Researcher: The target is a MarR family transcriptional regulator from Halobacteria: MFSDEPRSLPDWIERGYEILSSEIMEGGHGEGLPRDSARDTLIGHEDFPDNPDDAEYAIDQLLNSGWLYEVAGKLRITTPEE

The starting antibody Fv, with heavy (HC) and light (LC) chains each numbered sequentially: VH: QVQLQHSGGGLEQPGGSLRISCAASGFTFSDYFMSWVRQAPGKGLQWVSTIYPDGVNTHYADSVRGRFTVSRDTSKNMVYLQMNSLRVEDTALYYCVKDHGKDDFWGQGTLVTVSS VL: DIQMTQSPATLSVSPGETVTLSCRASQSISQYVAWYRHKAGQAPMILVSGGSKLASGAPARFSGSGYGTEFTLTITSLQSEDFAVYYCLQYDSYPYTFGQGTKVEVK

Here is the predicted structure of the unmutated complex.
């Protein structure tokens, strides 16, 4: 039985995605969220690990997995095609 | 249930080598940072090394850099610390730690003794 | 390397007392300090991270405070299991470094 399982992220990284998505949409970051601001947003949130290395790793994983993308140093939400 | 099972401790001579190991279970091993922390007899805690989930990015305390190598094997859920050019001051109880920033989990440790 | 200096080295107190332990960093580490309780023969237990965030398994009598270079851990109403050695750890930058420890012992 071989299947390509969908890429999955640890729950704590998926929570990071939710936190960053909320900040991007509700925080007035129309051009995207600078990477340093994204890191600070994650570390400052009660539901996310308060370790800078965890935040940087989570952002890298979200970028590598395609959940986020980066334009001119700013993170944006990957919007599914409708 | 998270478990970290240590092995490979023992006695070595100065200048010798030893590999200590930590077997992980109860979590998705490949998703997490793993660290080594040690405590010499009568001394405080000392962070030794961290390895990233990718198995490539590593960091070391100054006192061990160039002598110790941390590695991981995701197929076996193992973390290793290869200790070369051992010194008497490397004598310590070595803890394997699952690192998740918000909370961590520590194994019970393995003793490494370096003496003539 | 960032040095973490704890004070006092030893604190003699009675059960039920409130104590405050101090940790000073040699340079600013923002809030990236954790506090551990270490009883002989057991693995260390994290109490506080991010300067002030109580760890999920830590008793509510523990609280942390500080930013920059000066940090404190307060233990209200000391219990028998609190007579132990306490360490602060900076995790702002590698290499991570612990303080030398504060021993809390019964008077």
């Amino acid at each position: 039985m071989f299947s390509d399982e969908p890429r999955s992220l640890p729950d704590w990284i998926e929570r990071g995605y939710e936190i960053l998505s909320s900040e991007i949409m509700e925080g007035g970051h129309g051009e995207g969220l600078p990477r340093d601001s994204a890191r600070d947003t994650l570390i400052g949130h009660e539901d996310f690990p308060d370790n800078p290395d965890d935040a940087e790793y989570a952002i890298d994983q979200l970028l590598n997995s395609g959940w986020l993308y980066e334009v001119a140093g700013k993170l944006r939400i990957t919007t599914p095609e409708e | 249930q998270v478990q970290l099972q240590h092995s490979g401790g023992g006695l070595e001579q100065p200048g010798g080598s030893l590999r200590i190991s930590c077997a992980a279970s109860g979590f998705t091993f490949s998703d997490y940072f793993m660290s080594w922390v040690r405590q010499a007899p009568g001394k405080g805690l000392q962070w030794v090394s961290t390895i990233y989930p990718d198995g490539v990015n590593t960091h070391y305390a100054d006192s061990v850099r160039g002598r110790f190598t941390v590695s991981r094997d995701t197929s076996k859920n193992m973390v290793y610390l290869q200790m070369n050019s051992l010194r008497v001051e490397d004598t310590a109880l070595y803890y394997c730690v699952k690192d998740h920033g918000k909370d961590d989990f520590w194994g019970q440790g393995t003793l490494v003794t370096v003496s003539s | 390397d960032i040095q973490m200096t704890q004070s006092p080295a030893t604190l003699s107190v009675s059960p039920g007392e409130t104590v405050t332990l101090s940790c000073r960093a040699s340079q600013s580490i923002s809030q990236y300090v954790a506090w551990y309780r270490h009883k002989a023969g057991q693995a260390p237990m994290i109490l506080v991270s991010g300067g002030s965030k109580l760890a999920s398994g830590a008793p509510a009598r523990f609280s942390g405070s500080g930013y920059g270079t000066e940090f404190t851990l307060t233990i209200t109403s000391l219990q028998s299991e609190d007579f132990a050695v306490y360490y602060c750890l900076q995790y702002d930058s590698y290499p991570y470094t612990f303080g030398q420890g504060t021993k809390v012992e019964v008077k």

All structures and binding effects here are computed, not measured.

What's the binding verdict on HC Asn57 to Thr with LC Tyr32 to Phe?

Modeller: Favorable: stronger predicted binding, so both enter the working design. Neither Asn nor Thr holds a steady target contact. Phe32 rests against target Ile43 and Pro52 as Tyr did, suggesting this nonpolar patch needs no hydroxyl. Neither substitution can be credited alone.

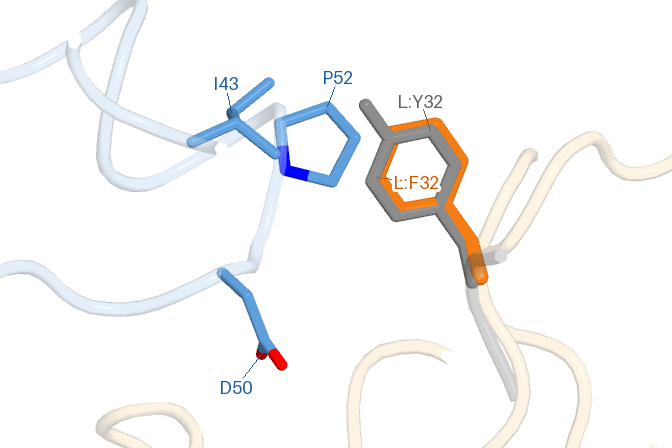
LC Tyr32 to Phe beside target Ile43, Asp50 and Pro52, with the old side chain gray, the new orange and target residues blue. These views use one predicted model apiece and draw its polar contacts as dashes; the text goes by what most predictions agree on, which may be fewer bonds.

Researcher: So if I introduce LC Asp92 to Ser, does binding go down?

Modeller: No, it's predicted to hold steady, and Asp stays. Neither side chain engages the target consistently, which may be why the charge matters little.

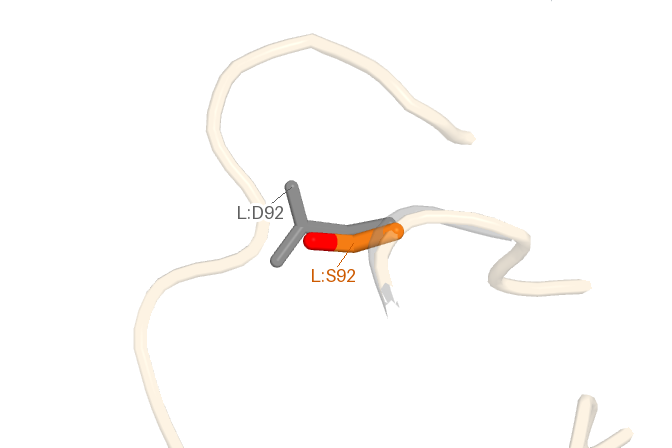
LC Asp92 to Ser, with no target residue close enough to draw.

Researcher: Is HC Tyr52 to Gly with HC His100 to Glu worth pursuing?

Modeller: No, it's predicted to bind worse. Gly gives up a hydrogen bond to target Asp53, and Glu loses histidine's packing against target Trp12 and Pro49. Either loss could be responsible.

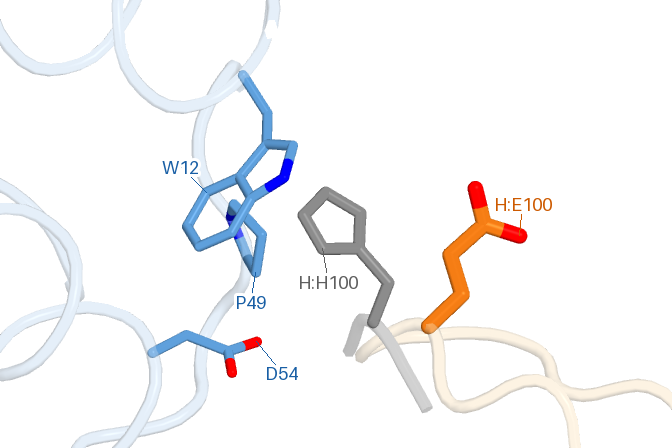
HC His100 to Glu with target Trp12, Pro49 and Asp54.

Researcher: Would HC His100 to Met hurt how this binder sticks?

Modeller: Yes, it's predicted to hurt. Met leaves target Trp12 and Pro49 and only grazes Asn51, while LC Ser49 and Gly50 lose their hydrogen bonds to target Asp50. Histidine's flat ring probably fits here better than a flexible chain.

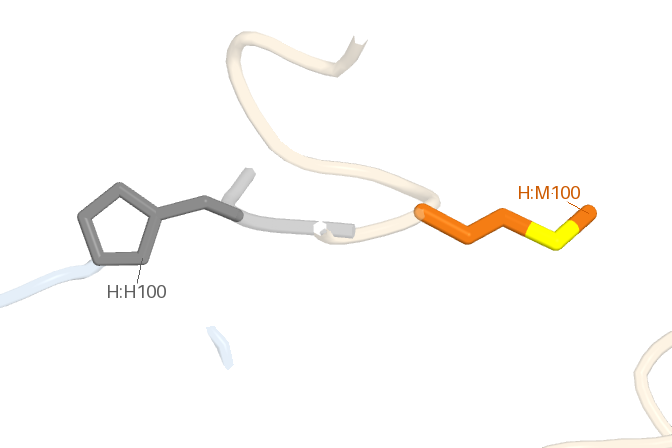
HC His100 to Met, with the old binder overlaid on the new pose and no target residue close enough to draw.

Researcher: What's the verdict on HC Tyr52 to Trp with LC Gly50 to Asn?

Modeller: Very unfavorable: much weaker predicted binding. Tyr52 hydrogen-bonds to target Asp53, and the Gly50 backbone to target Asp50. Both replacements add bulk, but the variant has no reliable placement, so its contacts can't explain the drop.

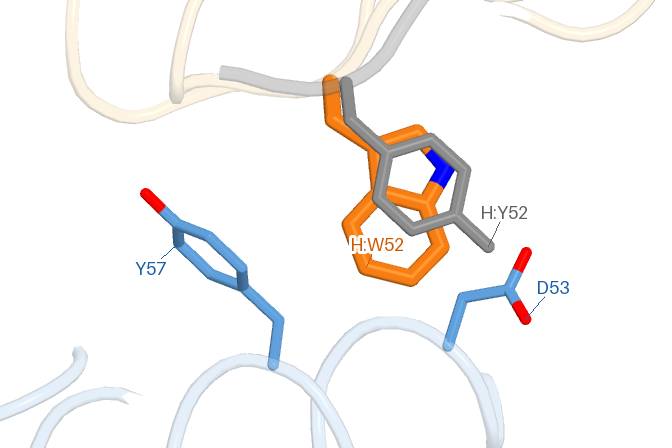
HC Tyr52 to Trp with target Asp53 and Tyr57.

Researcher: If I introduce HC Pro53 to Met and LC Phe32 to Leu, does binding go down?

Modeller: Yes, it drops sharply in the prediction. Pro53 lies against target Tyr57, and Phe32 against target Ile43 and Pro52. Losing either ring might spoil the fit, though the new binding geometry is too uncertain to tell.

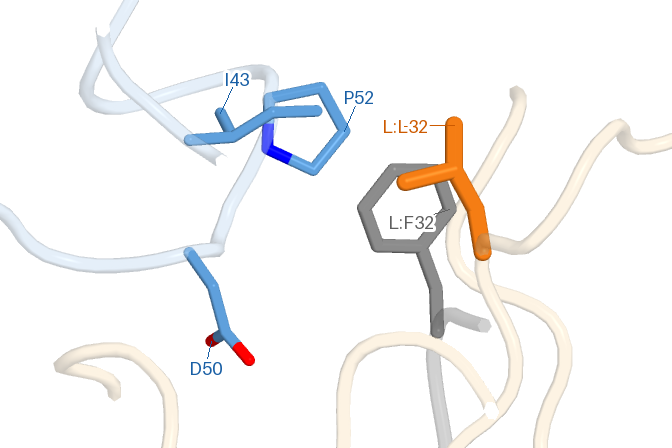
LC Phe32 to Leu with target Ile43, Asp50 and Pro52.

Researcher: Is LC Tyr91 to Arg worth pursuing?

Modeller: Yes, it's predicted to bind far better and joins the working design. The contacts don't explain this: Tyr hydrogen-bonds to the backbone and side chain of target Asp50 and packs against Asn51 and Pro52, whereas Arg only brushes those last two. A positive charge may suit the acidic surroundings.

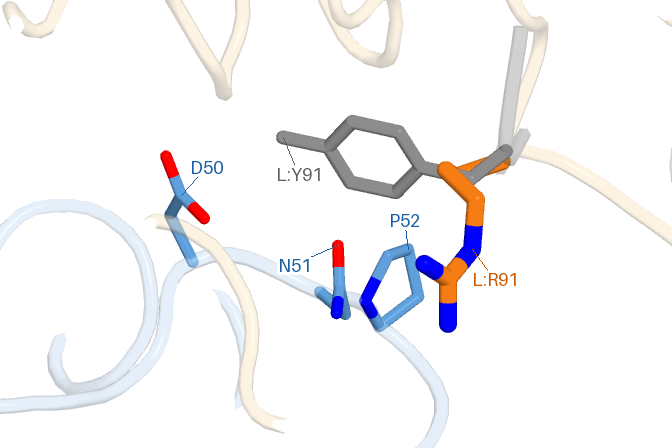
LC Tyr91 to Arg with target Asp50, Asn51 and Pro52.

Researcher: Would HC Asp99 to Gln with LC Ser49 to Asn hurt?

Modeller: Yes, it's predicted to hurt badly. HC position 99 hardly reaches target Asn51 either way, while Asn49 loses serine's hydrogen bond to target Asp50. That loss may contribute, but so might a change within CDR-H3.

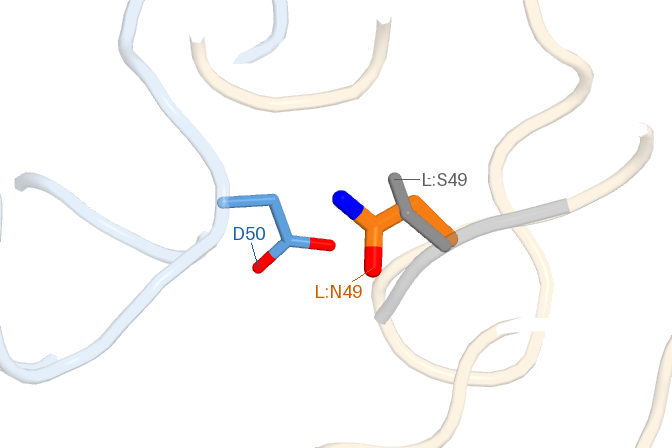
LC Ser49 to Asn with target Asp50.

Researcher: What's the verdict on HC Phe33 to Tyr with LC Tyr94 to Leu?

Modeller: Unfavorable: far weaker predicted binding. Phe33 contacts target Asp53, Asp54 and Tyr57, whereas Tyr33 keeps only Asp54, adding a hydrogen bond. Leu94 cannot make tyrosine's hydrogen bond to target Asp53, plausibly leaving that carboxylate short of partners.

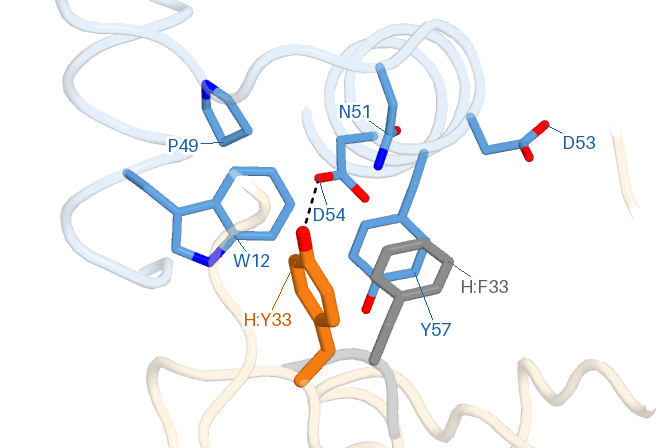
HC Phe33 to Tyr with target Trp12, Asp53, Asp54 and Tyr57.

Researcher: So with HC Pro53 to Phe and LC Tyr94 to Phe, does binding go down?

Modeller: Yes, a steep drop is predicted. Phe53 extends from target Tyr57 to Pro10, Ile13 and Gln61, but HC Tyr32 comes off target Trp12. Phe94 still rests on target Asp53, without the hydrogen bond. The wider contact apparently doesn't compensate.

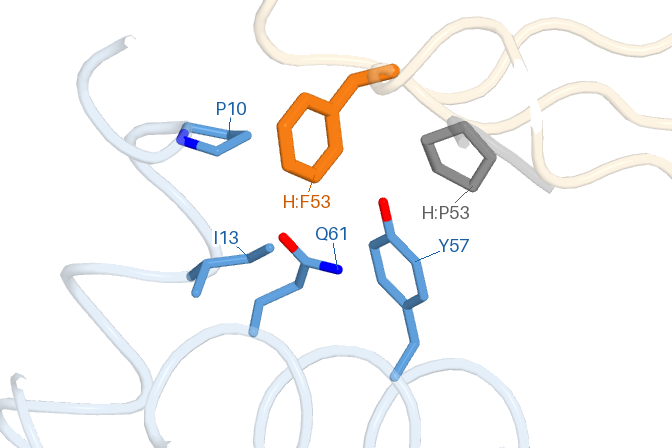
HC Pro53 to Phe with target Pro10, Ile13, Tyr57 and Gln61.

Researcher: Is HC Ser30 to Tyr with HC Gly101 to Asn worth pursuing?

Modeller: No, it's predicted to bind far worse. Tyr30 reaches target Arg7, where Ser had no stable contact. Gly101 skims target Asp50, Asn51 and Asp54, while Asn hydrogen-bonds to Asp50 and packs against Asn51. These gains don't explain the result; perhaps the loop needs glycine's flexibility.

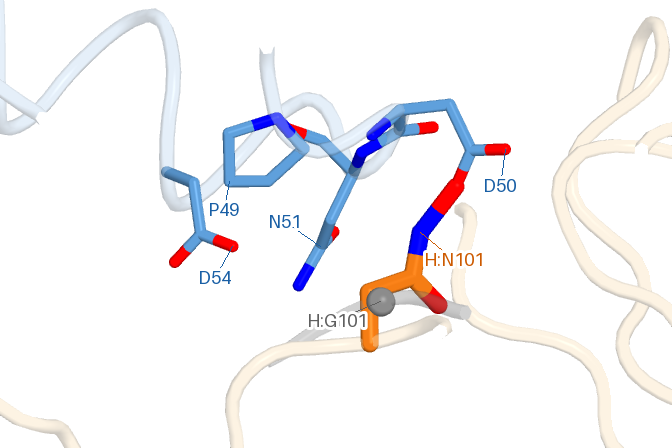
HC Gly101 to Asn with target Pro49, Asp50, Asn51 and Asp54.

Researcher: Would HC Tyr52 to Gly with LC Tyr94 to Arg hurt?

Modeller: No, likely no real effect, so neither is kept. Gly loses tyrosine's current contact with target Tyr57. Arg94 trades tyrosine's contacts with target Asp53 for a backbone hydrogen bond to it and a salt bridge with target Asp54. Loss and gain may cancel.

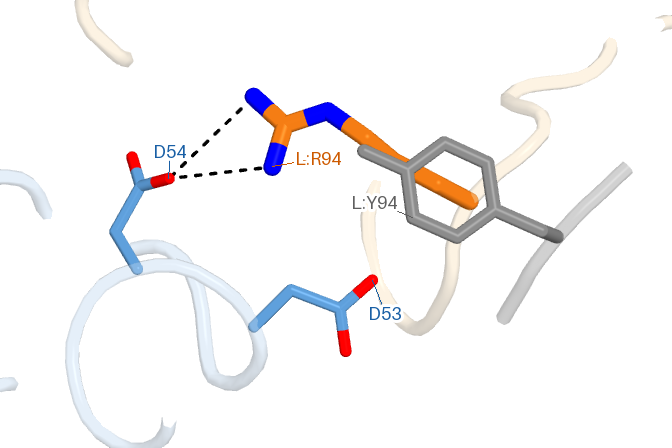
LC Tyr94 to Arg with target Asp53 and Asp54, the old binder overlaid on the new pose.

Researcher: What's the verdict on LC Gly50 to Asn alone?

Modeller: Strongly unfavorable: much weaker predicted binding. Asn presses against target Ile43 and Asp50, and glycine's backbone hydrogen bond to Asp50 disappears. There may be little room for a side chain, which also fits the earlier pairing with HC Trp52.

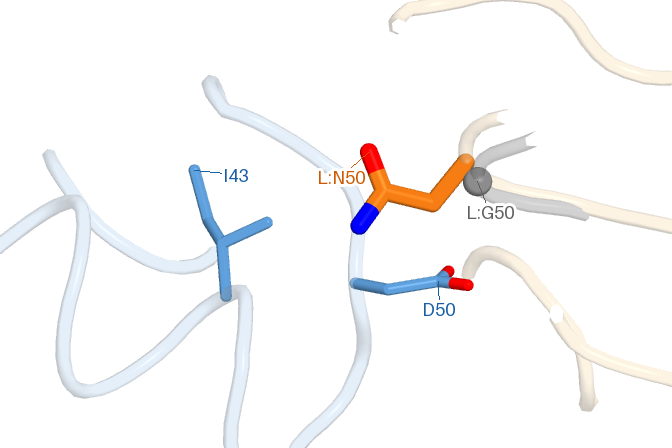
LC Gly50 to Asn with target Ile43 and Asp50.

Researcher: If I introduce HC Phe33 to Pro and LC Tyr94 to Arg, does binding go down?

Modeller: No, it's predicted to go up, and both enter the working design. Pro33 meets target Trp12 instead of Asp53, Asp54 and Tyr57, and HC Tyr52 gains a hydrogen bond to target Asp54. Arg94 replaces tyrosine's hydrogen bond to target Asp53 with a salt bridge. Both carboxylates have polar partners, which may explain the pair's gain.

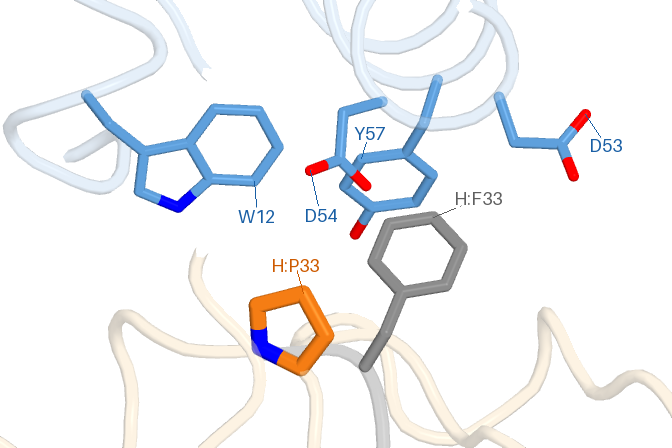
HC Phe33 to Pro with target Trp12, Asp53, Asp54 and Tyr57.

Researcher: Is HC Lys102 to Arg worth pursuing?

Modeller: Not for binding; the prediction is essentially unchanged, and Lys stays. Lys scarcely reaches target Glu46, while Arg forms a salt bridge with it and hydrogen-bonds to its backbone. The charge is already positive, and the new bonds may merely replace bonds to water.

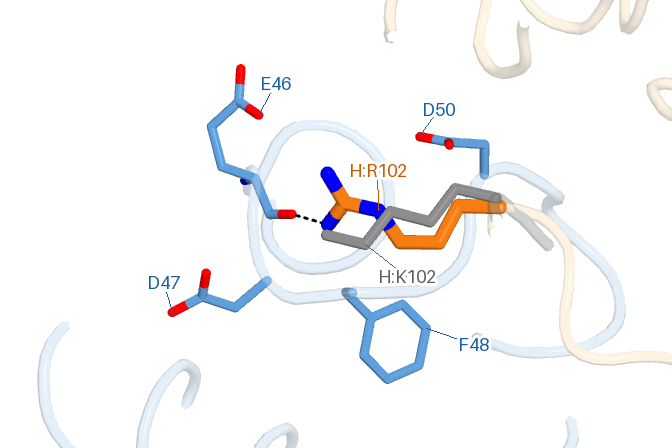
HC Lys102 to Arg with target Glu46, Asp47, Phe48 and Asp50.

Researcher: Would HC Tyr52 to Gly with LC Asp92 to Glu hurt?

Modeller: Yes, it's predicted to hurt considerably. Gly removes the hydrogen bond to target Asp54 and the packing against Asp54 and Tyr57. LC position 92 only grazes target Pro52 either way, so losing Tyr52 is the likelier cause.

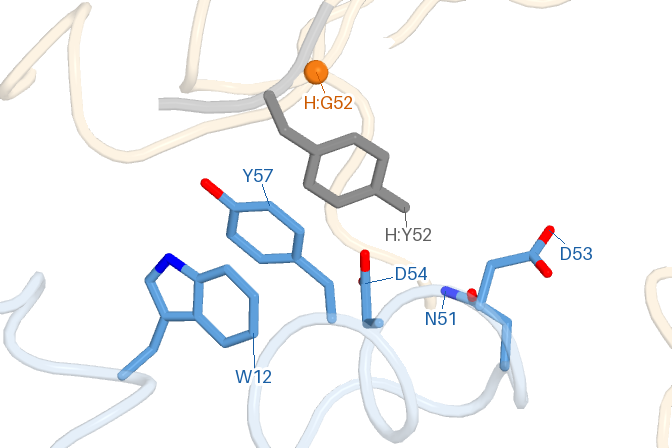
HC Tyr52 to Gly with target Asp53, Asp54 and Tyr57.

Researcher: What's the verdict on HC Ser30 to Glu with HC Tyr52 to Leu?

Modeller: Unfavorable: far weaker predicted binding. Neither Ser30 nor Glu30 makes a lasting contact. Leu52 keeps target Tyr57 but loses Asp54, and LC Tyr96 loses its hydrogen bond to target Asp53. Nonpolar bulk seems an incomplete substitute for tyrosine, though the added negative charge could also contribute.

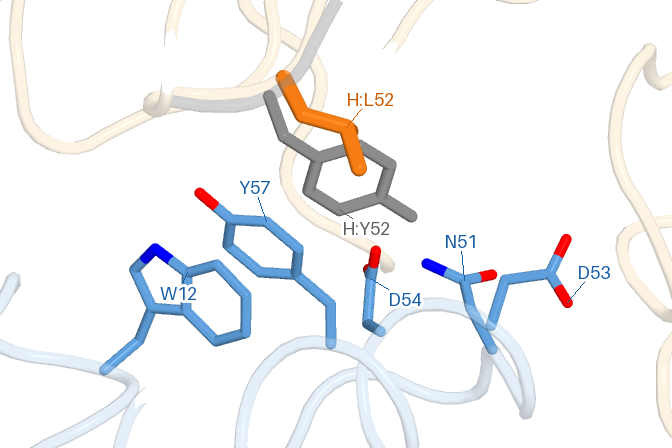
HC Tyr52 to Leu with target Asp53, Asp54 and Tyr57.

Researcher: So if I introduce LC Ser49 to Asp, does binding go down?

Modeller: No, it's predicted to hold steady, and Ser stays. A hydrogen bond to target Asp50 gives way to like charges side by side, but LC Gln31 gains hydrogen bonds to target Asp50 and the Ile43 backbone, perhaps compensating. Serine's bond therefore looks replaceable.

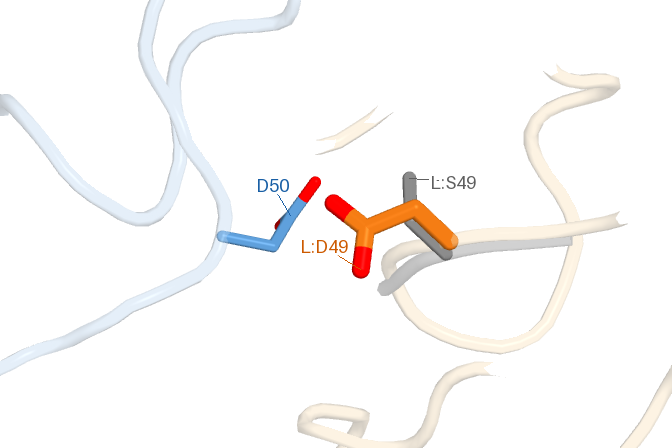
LC Ser49 to Asp with target Asp50.

Researcher: Which design comes out best, and what does this target want?

Modeller: The best, predicted to bind far better than the start, carries HC Pro33 and Thr57 with LC Phe32, Arg91 and Arg94: VH: QVQLQHSGGGLEQPGGSLRISCAASGFTFSDYPMSWVRQAPGKGLQWVSTIYPDGVTTHYADSVRGRFTVSRDTSKNMVYLQMNSLRVEDTALYYCVKDHGKDDFWGQGTLVTVSS VL: DIQMTQSPATLSVSPGETVTLSCRASQSISQFVAWYRHKAGQAPMILVSGGSKLASGAPARFSGSGYGTEFTLTITSLQSEDFAVYYCLQRDSRPYTFGQGTKVEVK

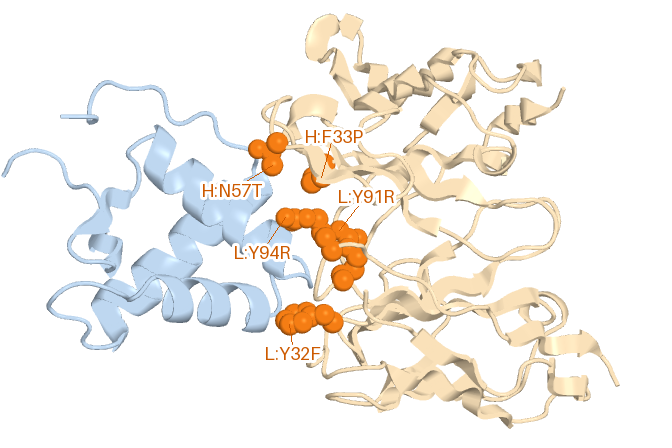
The final complex, target pale blue and binder pale orange, with side chains that differ from the start as orange spheres.

Modeller: The predictions favor positive and hydrogen-bonding side chains along the target's acidic stretch from Asp50 to Asp54. LC Arg91, beside target Asn51, is the clearest single gain. LC Lys53 and Ser49 meet target Asp50, LC Arg94 and Tyr96 meet target Asp53, and HC Tyr52 meets target Asp54.

They also favor rings on the nonpolar patches: HC His100, Tyr32 and Pro33 at target Trp12, HC Pro53 at target Pro10 and Tyr57, and LC Phe32 at target Ile43 and Pro52.

They disfavor Asn at LC Gly50 and Met at HC His100. With less certainty, because the substitutions come in pairs, they argue against enlarging HC Gly101 or Pro53, replacing HC Tyr52, or making LC position 94 nonpolar. Extra contacts, even a salt bridge, need not improve predicted binding.